Researcher: The target is RstR, the transcriptional repressor of cryptic phage CTXphi. Target sequence: MFSSKIRDLRVERDLNQEEVANGIGVGKNTYLAYEKGTQSPKLETVEKLAKFYGVPIAELVSDSETNIDEKLKSKIRMIESLDEPEKESLFILMEALLMRSKSREIQKEFR
The starting binder is an antibody Fv, with heavy chain HC and light chain LC, each numbered sequentially along the chain as shown. Starting sequences: VH: EVQLVESGGGLVQPGGSLRLSCAASGYTFSTGRINWVRQAPGKGLEWVGWISTRTGRTTYAADFKRRFTFSLDTSKSTAYLQMNSLRAEDTAVYYCAKENGESIYSEGTLDVWGQGTLVTVSS VL: DIQLTQSPSSLSASVGDRVTITCSASQDIYEALNWYQQKPGKAPKVLIYFASFLASGVPSRFSGSGSGTDFTLTISSLQPEDFATYYCQQPYSDPLTFGQGTKVEIK

Folding the sequences together gives this model.
């Protein structure tokens, strides 16, 4: 689950909720709502969390059986309604983002 | 059974130093924070700070930053409080307490306390 | 730093009485407030966490309520073993802080 994943990352680094909230530019209560699962962050906020923790976005959103999982299923249905040029553009973007994520991971290993 | 046992208290002269120990048992030591809390005779509870048994990160209350230092011996599941430049107002019972971190609701809750060890600073 | 102020500082009560203790925070701490009981010569023991959650093994006569800046600990029917000093504590922000304590004595 996204909410438990962001909590695990925070606890693993021994950070307070206030420190993460400050690092991504939200209020502490808003961040607490993300960890509770009572509020879902926008993609921009998920990107800030990934950057703050130094992890790929995919790690934050890959959990199964969550609001994110249901959103992914909904988006798959939406993709089925796209025409072929639109689908191709989406798949190219997805591949580019995955390649960027893998490149960052390889750079960590060489440091 | 989760237990914390403090030791190392005693009588010390002003300006002296003392190291307290907090031996933990009955749980996985590396899973949380050990907090130190003191209580002067007849007075309330005062937070001294915490040390993460996971990362070694420390946070101190402002009054103690320069004189008190936390450390760990993870092989013995033990936390230490090194107190330097002791003053009469440091006379207190010193407790170590385990922070509960099982859920977002229990974070910062001190759910297991040691029995305390008395530090007396007197000439 | 977040200051916690308890009221009253002390009270006298009889077995069976309903006892209410308040804790007021200097800023909004939402539900991040814990209550501890301490008997003479003993370490504190957690009673309530997150304003209203009862800690394991704590009798149901203890309850907590409140949010924001104003919090209450209630003992619905005081028992002989409840004569002690009670502290609130906030884990919302470092430094962790405690209230000054409320001593509950036998009338």
Both the complexes and the binding outcomes discussed here are computed from models, not measured.

Researcher: The first variant carries two swaps, HC Arg57Gly in CDR-H2 and LC Ser93Arg in CDR-L3. How does the pair fare?

Modeller: Predicted binding is reduced, so the starting design remains the incumbent. There, the side chain of HC Arg57 hydrogen-bonds to the backbone of the target's Asp14 and forms a salt bridge with the target's Glu19, while LC Ser93 hydrogen-bonds to the target's Glu18. The variant's pose is too uncertain to read any new contacts. Glycine has no side chain to replace arginine's charge, which probably hurts, but with both positions changed the loss can't be assigned to either.

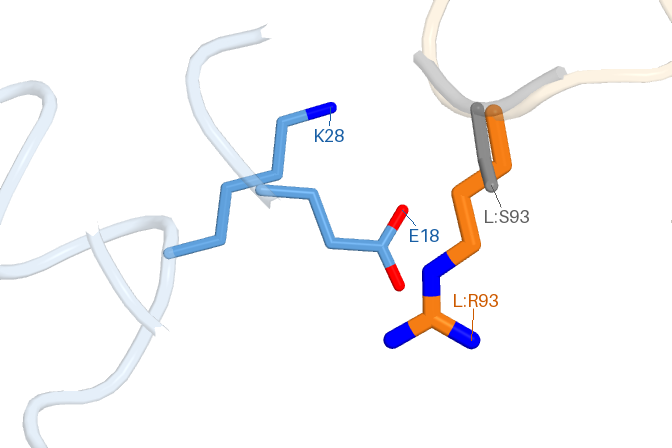
LC Ser93Arg near target Glu18 and Lys28, with the old side chain in gray, the new one in orange and the target's residues in blue; the variant is laid onto the earlier design's pose. These views use one predicted model apiece and draw its polar contacts as dashes; the text follows the consensus of the predictions, so the two can differ.

Researcher: Next is a single swap in CDR-L1, LC Tyr30Asp. What happens?

Modeller: Predicted binding is greatly improved, and this variant becomes the incumbent. Tyr30 rests against the target's Asn29. Asp30 instead touches the target's Leu32 and forms a salt bridge with its Lys36. Nearby, LC Glu31 also pairs with Lys36, LC Phe50 packs against that same lysine, and LC Asp28 gains a hydrogen bond to Asn29. The likely reason is charge: an acidic side chain suits a neighbourhood containing a lysine better than a neutral tyrosine does.

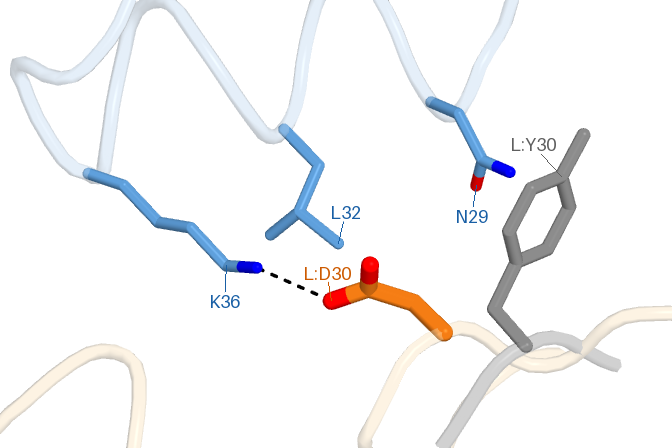
LC Tyr30Asp beside target Asn29, Leu32 and Lys36.

Researcher: In CDR-L3, LC Tyr92Phe removes only a hydroxyl group. Does that matter?

Modeller: It seems to: predicted binding is reduced, and the incumbent stays. Tyr92 hydrogen-bonds to the target's Lys28 through its backbone, lies against Lys28 and Asn29, and has a further hydrogen bond to Asn29. Phe92 keeps the backbone bond and the Lys28 contact but loses both contacts with Asn29. The hydrogen bond from LC Asp28 to Asn29 disappears too. Phenylalanine is just as aromatic, so the missing hydroxyl is the probable cause.

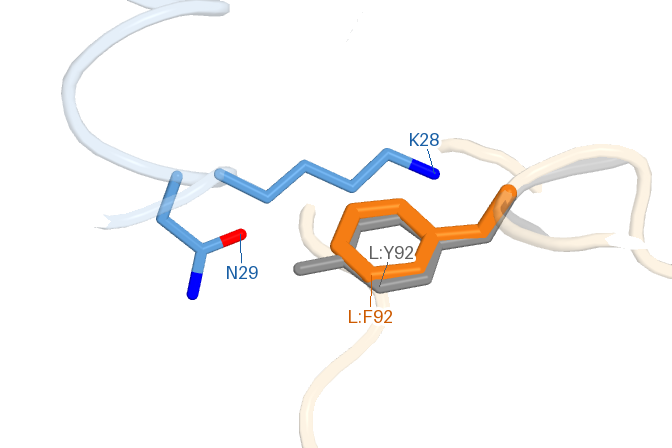
LC Tyr92Phe at target Lys28 and Asn29, with the old binder laid onto the new pose.

Researcher: Moving to CDR-H3, how does HC Ile104Pro do?

Modeller: This swap gives reduced predicted binding, so the incumbent is kept. Ile104 packs against the target's Arg7, Glu35 and Lys36; Pro104 still meets Arg7 and Glu35 but no longer Lys36. On the light chain, Glu31 also loses its salt bridge with Lys36. Proline's rigid ring may fit this loop less well than isoleucine's flexible side chain, though that is only an inference.

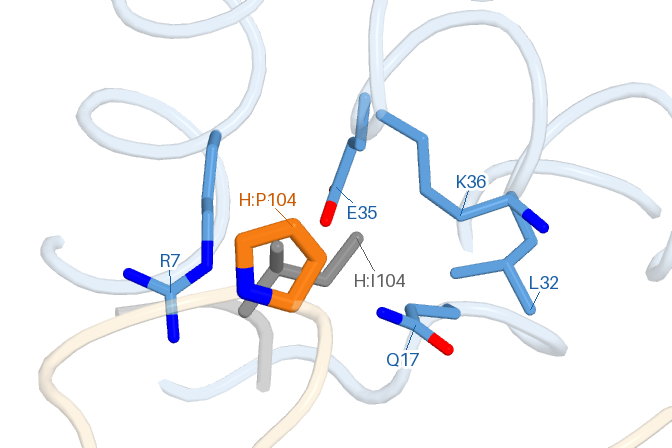
HC Ile104Pro among target Arg7, Gln17, Leu32, Glu35 and Lys36.

Researcher: What about a double variant, HC Ser103Ala in CDR-H3 with LC Asp28Ser in CDR-L1?

Modeller: Predicted binding is greatly reduced; the incumbent holds. In it, the backbone of HC Ser103 hydrogen-bonds to the target's Arg7, and LC Asp28 hydrogen-bonds to the target's Asn29. Neither replacement can be placed with confidence. Alanine has a backbone too, so losing the serine hydroxyl doesn't by itself explain the Arg7 bond going missing. The two swaps were never separated, so the blame stays shared.

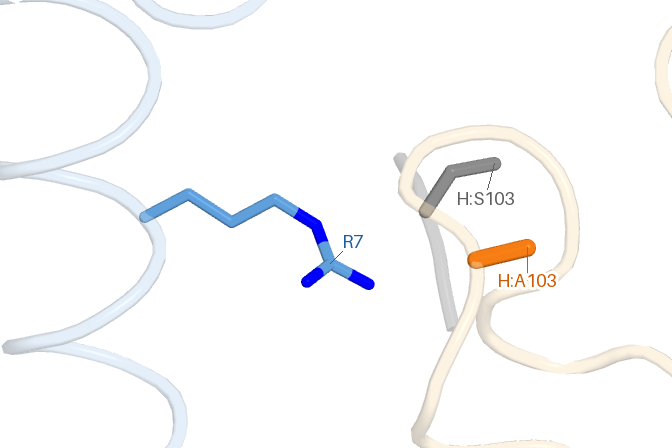
HC Ser103Ala beside target Arg7.

Researcher: HC Arg54Lys, in CDR-H2, exchanges one positive side chain for another. Is there any difference?

Modeller: Yes, predicted binding is improved, and the lysine is carried forward in the new incumbent. Arg54's side chain hydrogen-bonds to the backbone of the target's Val11, packs against its Glu12 and forms a salt bridge with its Asp14. Lys54 keeps only the Val11 bond, and LC Ser93 loses its hydrogen bond to Glu18. On paper that is a poorer set of contacts, so they don't explain the gain. What can be said is that the positive charge is retained.

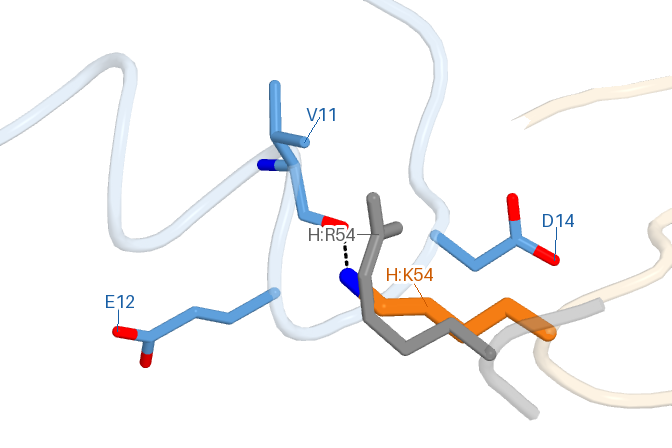
HC Arg54Lys near target Val11, Glu12 and Asp14.

Researcher: Two more CDR-H2 positions change together: HC Ser52Thr and HC Thr55Asn. What is the result?

Modeller: Predicted binding is greatly reduced, leaving the incumbent in place. Both original residues hydrogen-bond to the target's Asp14, and Thr55 also packs against it. With the swaps, neither side chain has a dependable position. The new residues are still polar, so lost polarity can't be the reason; a change in size or shape around Asp14 is a possible one. Which swap does the damage is unknown.

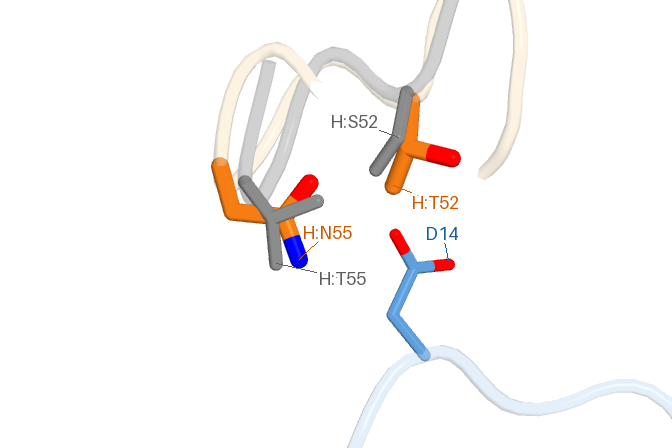
HC Thr55Asn and Ser52Thr at target Asp14, with the variant laid onto the earlier design's pose.

Researcher: Back at position 104 in CDR-H3, how does HC Ile104Glu perform?

Modeller: It comes out with reduced predicted binding, and the incumbent is unchanged. In the current model Ile104 packs against the target's Leu32 and Glu35. Glu104 touches Arg7, Glu35 and Lys36, and even forms a salt bridge with Arg7. Yet it also brings a negative charge up to Glu35, and that repulsion may outweigh the new pairing.

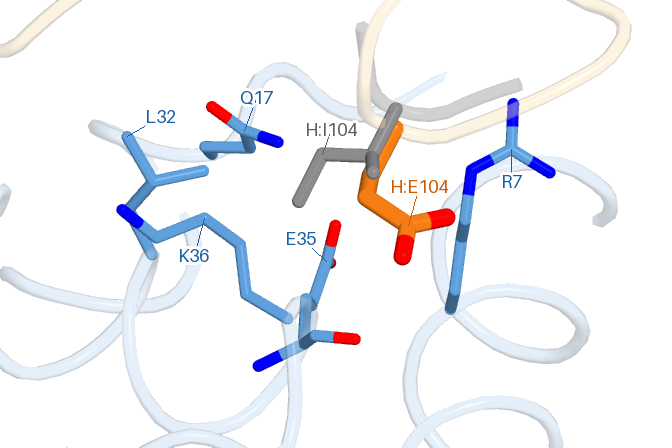
HC Ile104Glu among target Arg7, Gln17, Leu32, Glu35 and Lys36.

Researcher: HC Arg57Gly appeared earlier alongside a light-chain swap. What does it do alone?

Modeller: On its own it leaves predicted binding greatly reduced, so Arg57 stays in the incumbent. The arginine's hydrogen bond to the backbone of Asp14 and its salt bridge with Glu19 have no counterpart in the variant, whose pose is unreliable here. Losing a positive charge opposite an acidic residue is the likely reason. This shows the swap is harmful in the predictions without any help, but it doesn't reveal what LC Ser93Arg contributed to the earlier pair.

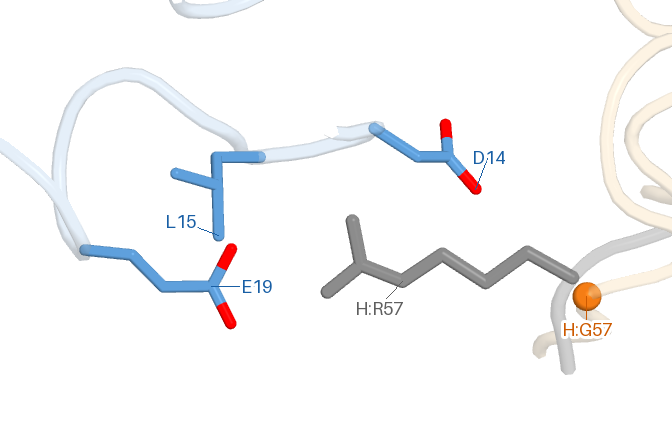
HC Arg57Gly near target Asp14, Leu15 and Glu19.

Researcher: And HC Ile104Val, a third swap at that CDR-H3 position?

Modeller: Predicted binding is improved, and Val104 enters the incumbent. Ile104 packs against Leu32 and Glu35; Val104 packs against Glu35 and Lys36. Valine is also branched and hydrophobic, only slightly smaller, so a better fit in a confined space is a reasonable inference. It is consistent with the weaker showings of proline, which is rigid, and glutamate, which is charged.

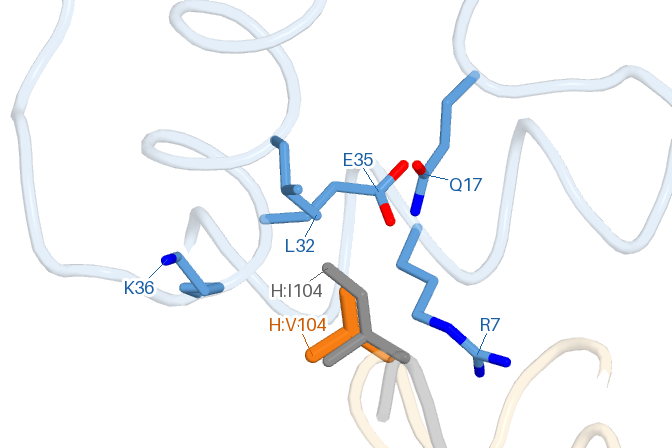
HC Ile104Val among target Arg7, Gln17, Leu32, Glu35 and Lys36.

Researcher: LC Leu96Phe puts a larger, aromatic side chain in CDR-L3. Does it register?

Modeller: Predicted binding is essentially unchanged, and the incumbent is retained. Neither Leu96 nor Phe96 makes a lasting contact with the target, which fits a neutral result. The model does lose HC Arg33's salt bridge with Asp14 and its hydrogen bond to Asn16, but those losses come with no clear change in the predicted outcome.

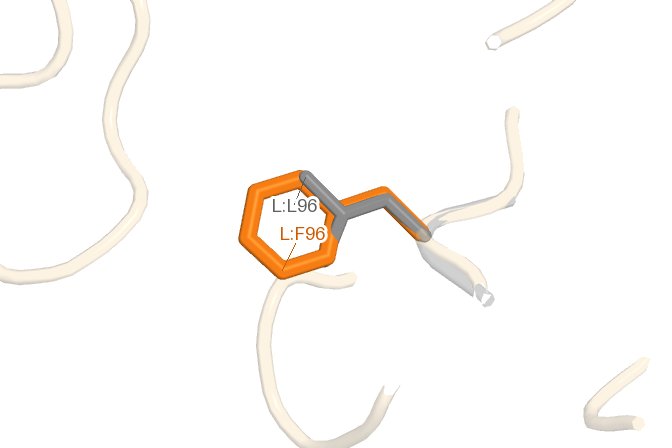
LC Leu96Phe, with no target residue close enough to be drawn.

Researcher: The next variant pairs HC Glu99Ala with HC Gly101Leu, both in CDR-H3. How does it compare?

Modeller: Predicted binding is improved, and both swaps are carried forward. Position 99 has no steady target contact before or after. Position 101 hydrogen-bonds to Arg7 through its backbone in either form. The one gain is elsewhere: HC Arg33's side chain now hydrogen-bonds to the backbone of Asp14. These contacts don't show why the pair helps, nor which member matters.

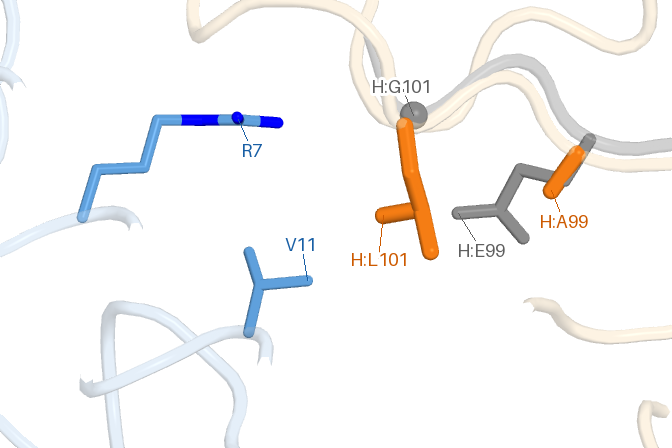
HC Gly101Leu and Glu99Ala near target Arg7 and Val11.

Researcher: Arg33 itself, in CDR-H1, is the next position. What does HC Arg33Ile do?

Modeller: Predicted binding is greatly reduced, and the incumbent keeps its arginine. Arg33 forms a salt bridge with Asp14, hydrogen-bonds to that residue's backbone and reaches Asn16 with another hydrogen bond. Ile33 has no trustworthy placement. Being hydrophobic and uncharged, isoleucine can't replace those polar interactions, which probably accounts for the drop.

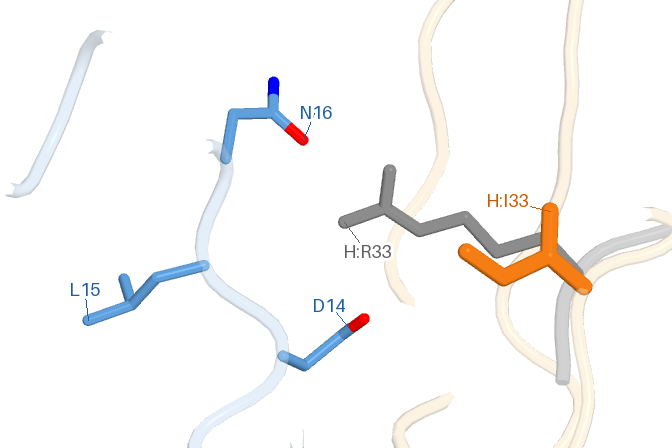
HC Arg33Ile near target Asp14, Leu15 and Asn16, with the variant laid onto the earlier design's pose.

Researcher: And LC Ser93Asn, in CDR-L3?

Modeller: Predicted binding is unchanged to within what the predictions can separate, so the incumbent keeps Ser93. Serine hydrogen-bonds to Glu18; asparagine does the same and adds Lys28. Both are small, neutral and polar, which may be why they rank alike. The extra hydrogen bond brings no visible benefit.

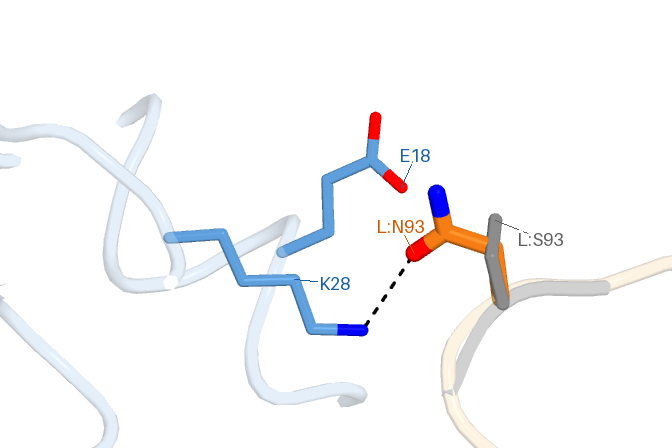
LC Ser93Asn beside target Glu18 and Lys28.

Researcher: Which design stands as the overall best?

Modeller: The one with LC Tyr30Asp and HC Arg54Lys, Ile104Val, Glu99Ala and Gly101Leu. Its predicted binding is greatly improved over the starting design. Final sequences: VH: EVQLVESGGGLVQPGGSLRLSCAASGYTFSTGRINWVRQAPGKGLEWVGWISTKTGRTTYAADFKRRFTFSLDTSKSTAYLQMNSLRAEDTAVYYCAKANLESVYSEGTLDVWGQGTLVTVSS VL: DIQLTQSPSSLSASVGDRVTITCSASQDIDEALNWYQQKPGKAPKVLIYFASFLASGVPSRFSGSGSGTDFTLTISSLQPEDFATYYCQQPYSDPLTFGQGTKVEIK

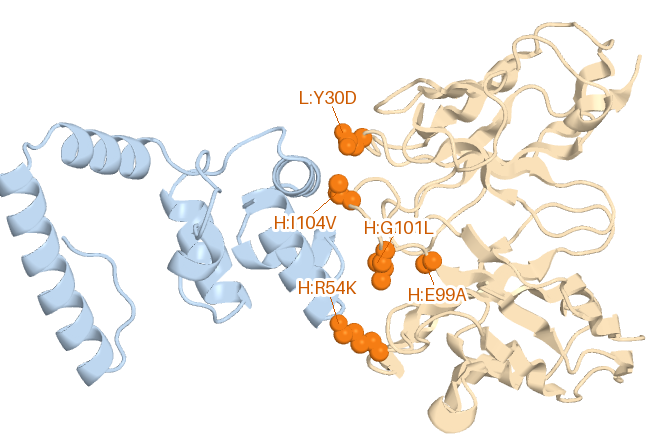
The whole final complex, with the target in pale blue, the binder in pale orange and the side chains that differ from the start as orange spheres.

Researcher: So what does this target want from a binder?

Modeller: The predictions favor matching its charges. Facing Asp14 and Glu19, they favor arginine at HC 33 and 57; isoleucine and glycine there cost a great deal. At HC 54, lysine is preferred to arginine, for reasons the contacts leave open. Near Lys36, they favor an acid at LC 30, with Glu31 alongside.

Position HC 104 favors a compact, branched hydrophobic side chain, valine ahead of isoleucine, and disfavors proline or glutamate. LC 92 favors tyrosine with its hydroxyl. LC 93 accepts serine or asparagine, while arginine there remains unresolved. LC 96 tolerates leucine or phenylalanine.

Some lessons hold only for pairs. Keeping HC Ser52 with Thr55, and HC Ser103 with LC Asp28, is the safer choice, and alanine at HC 99 with leucine at HC 101 is favored jointly. Above all, the predictions advise against removing the arginines that face the target's acids, or placing a new acid beside Glu35.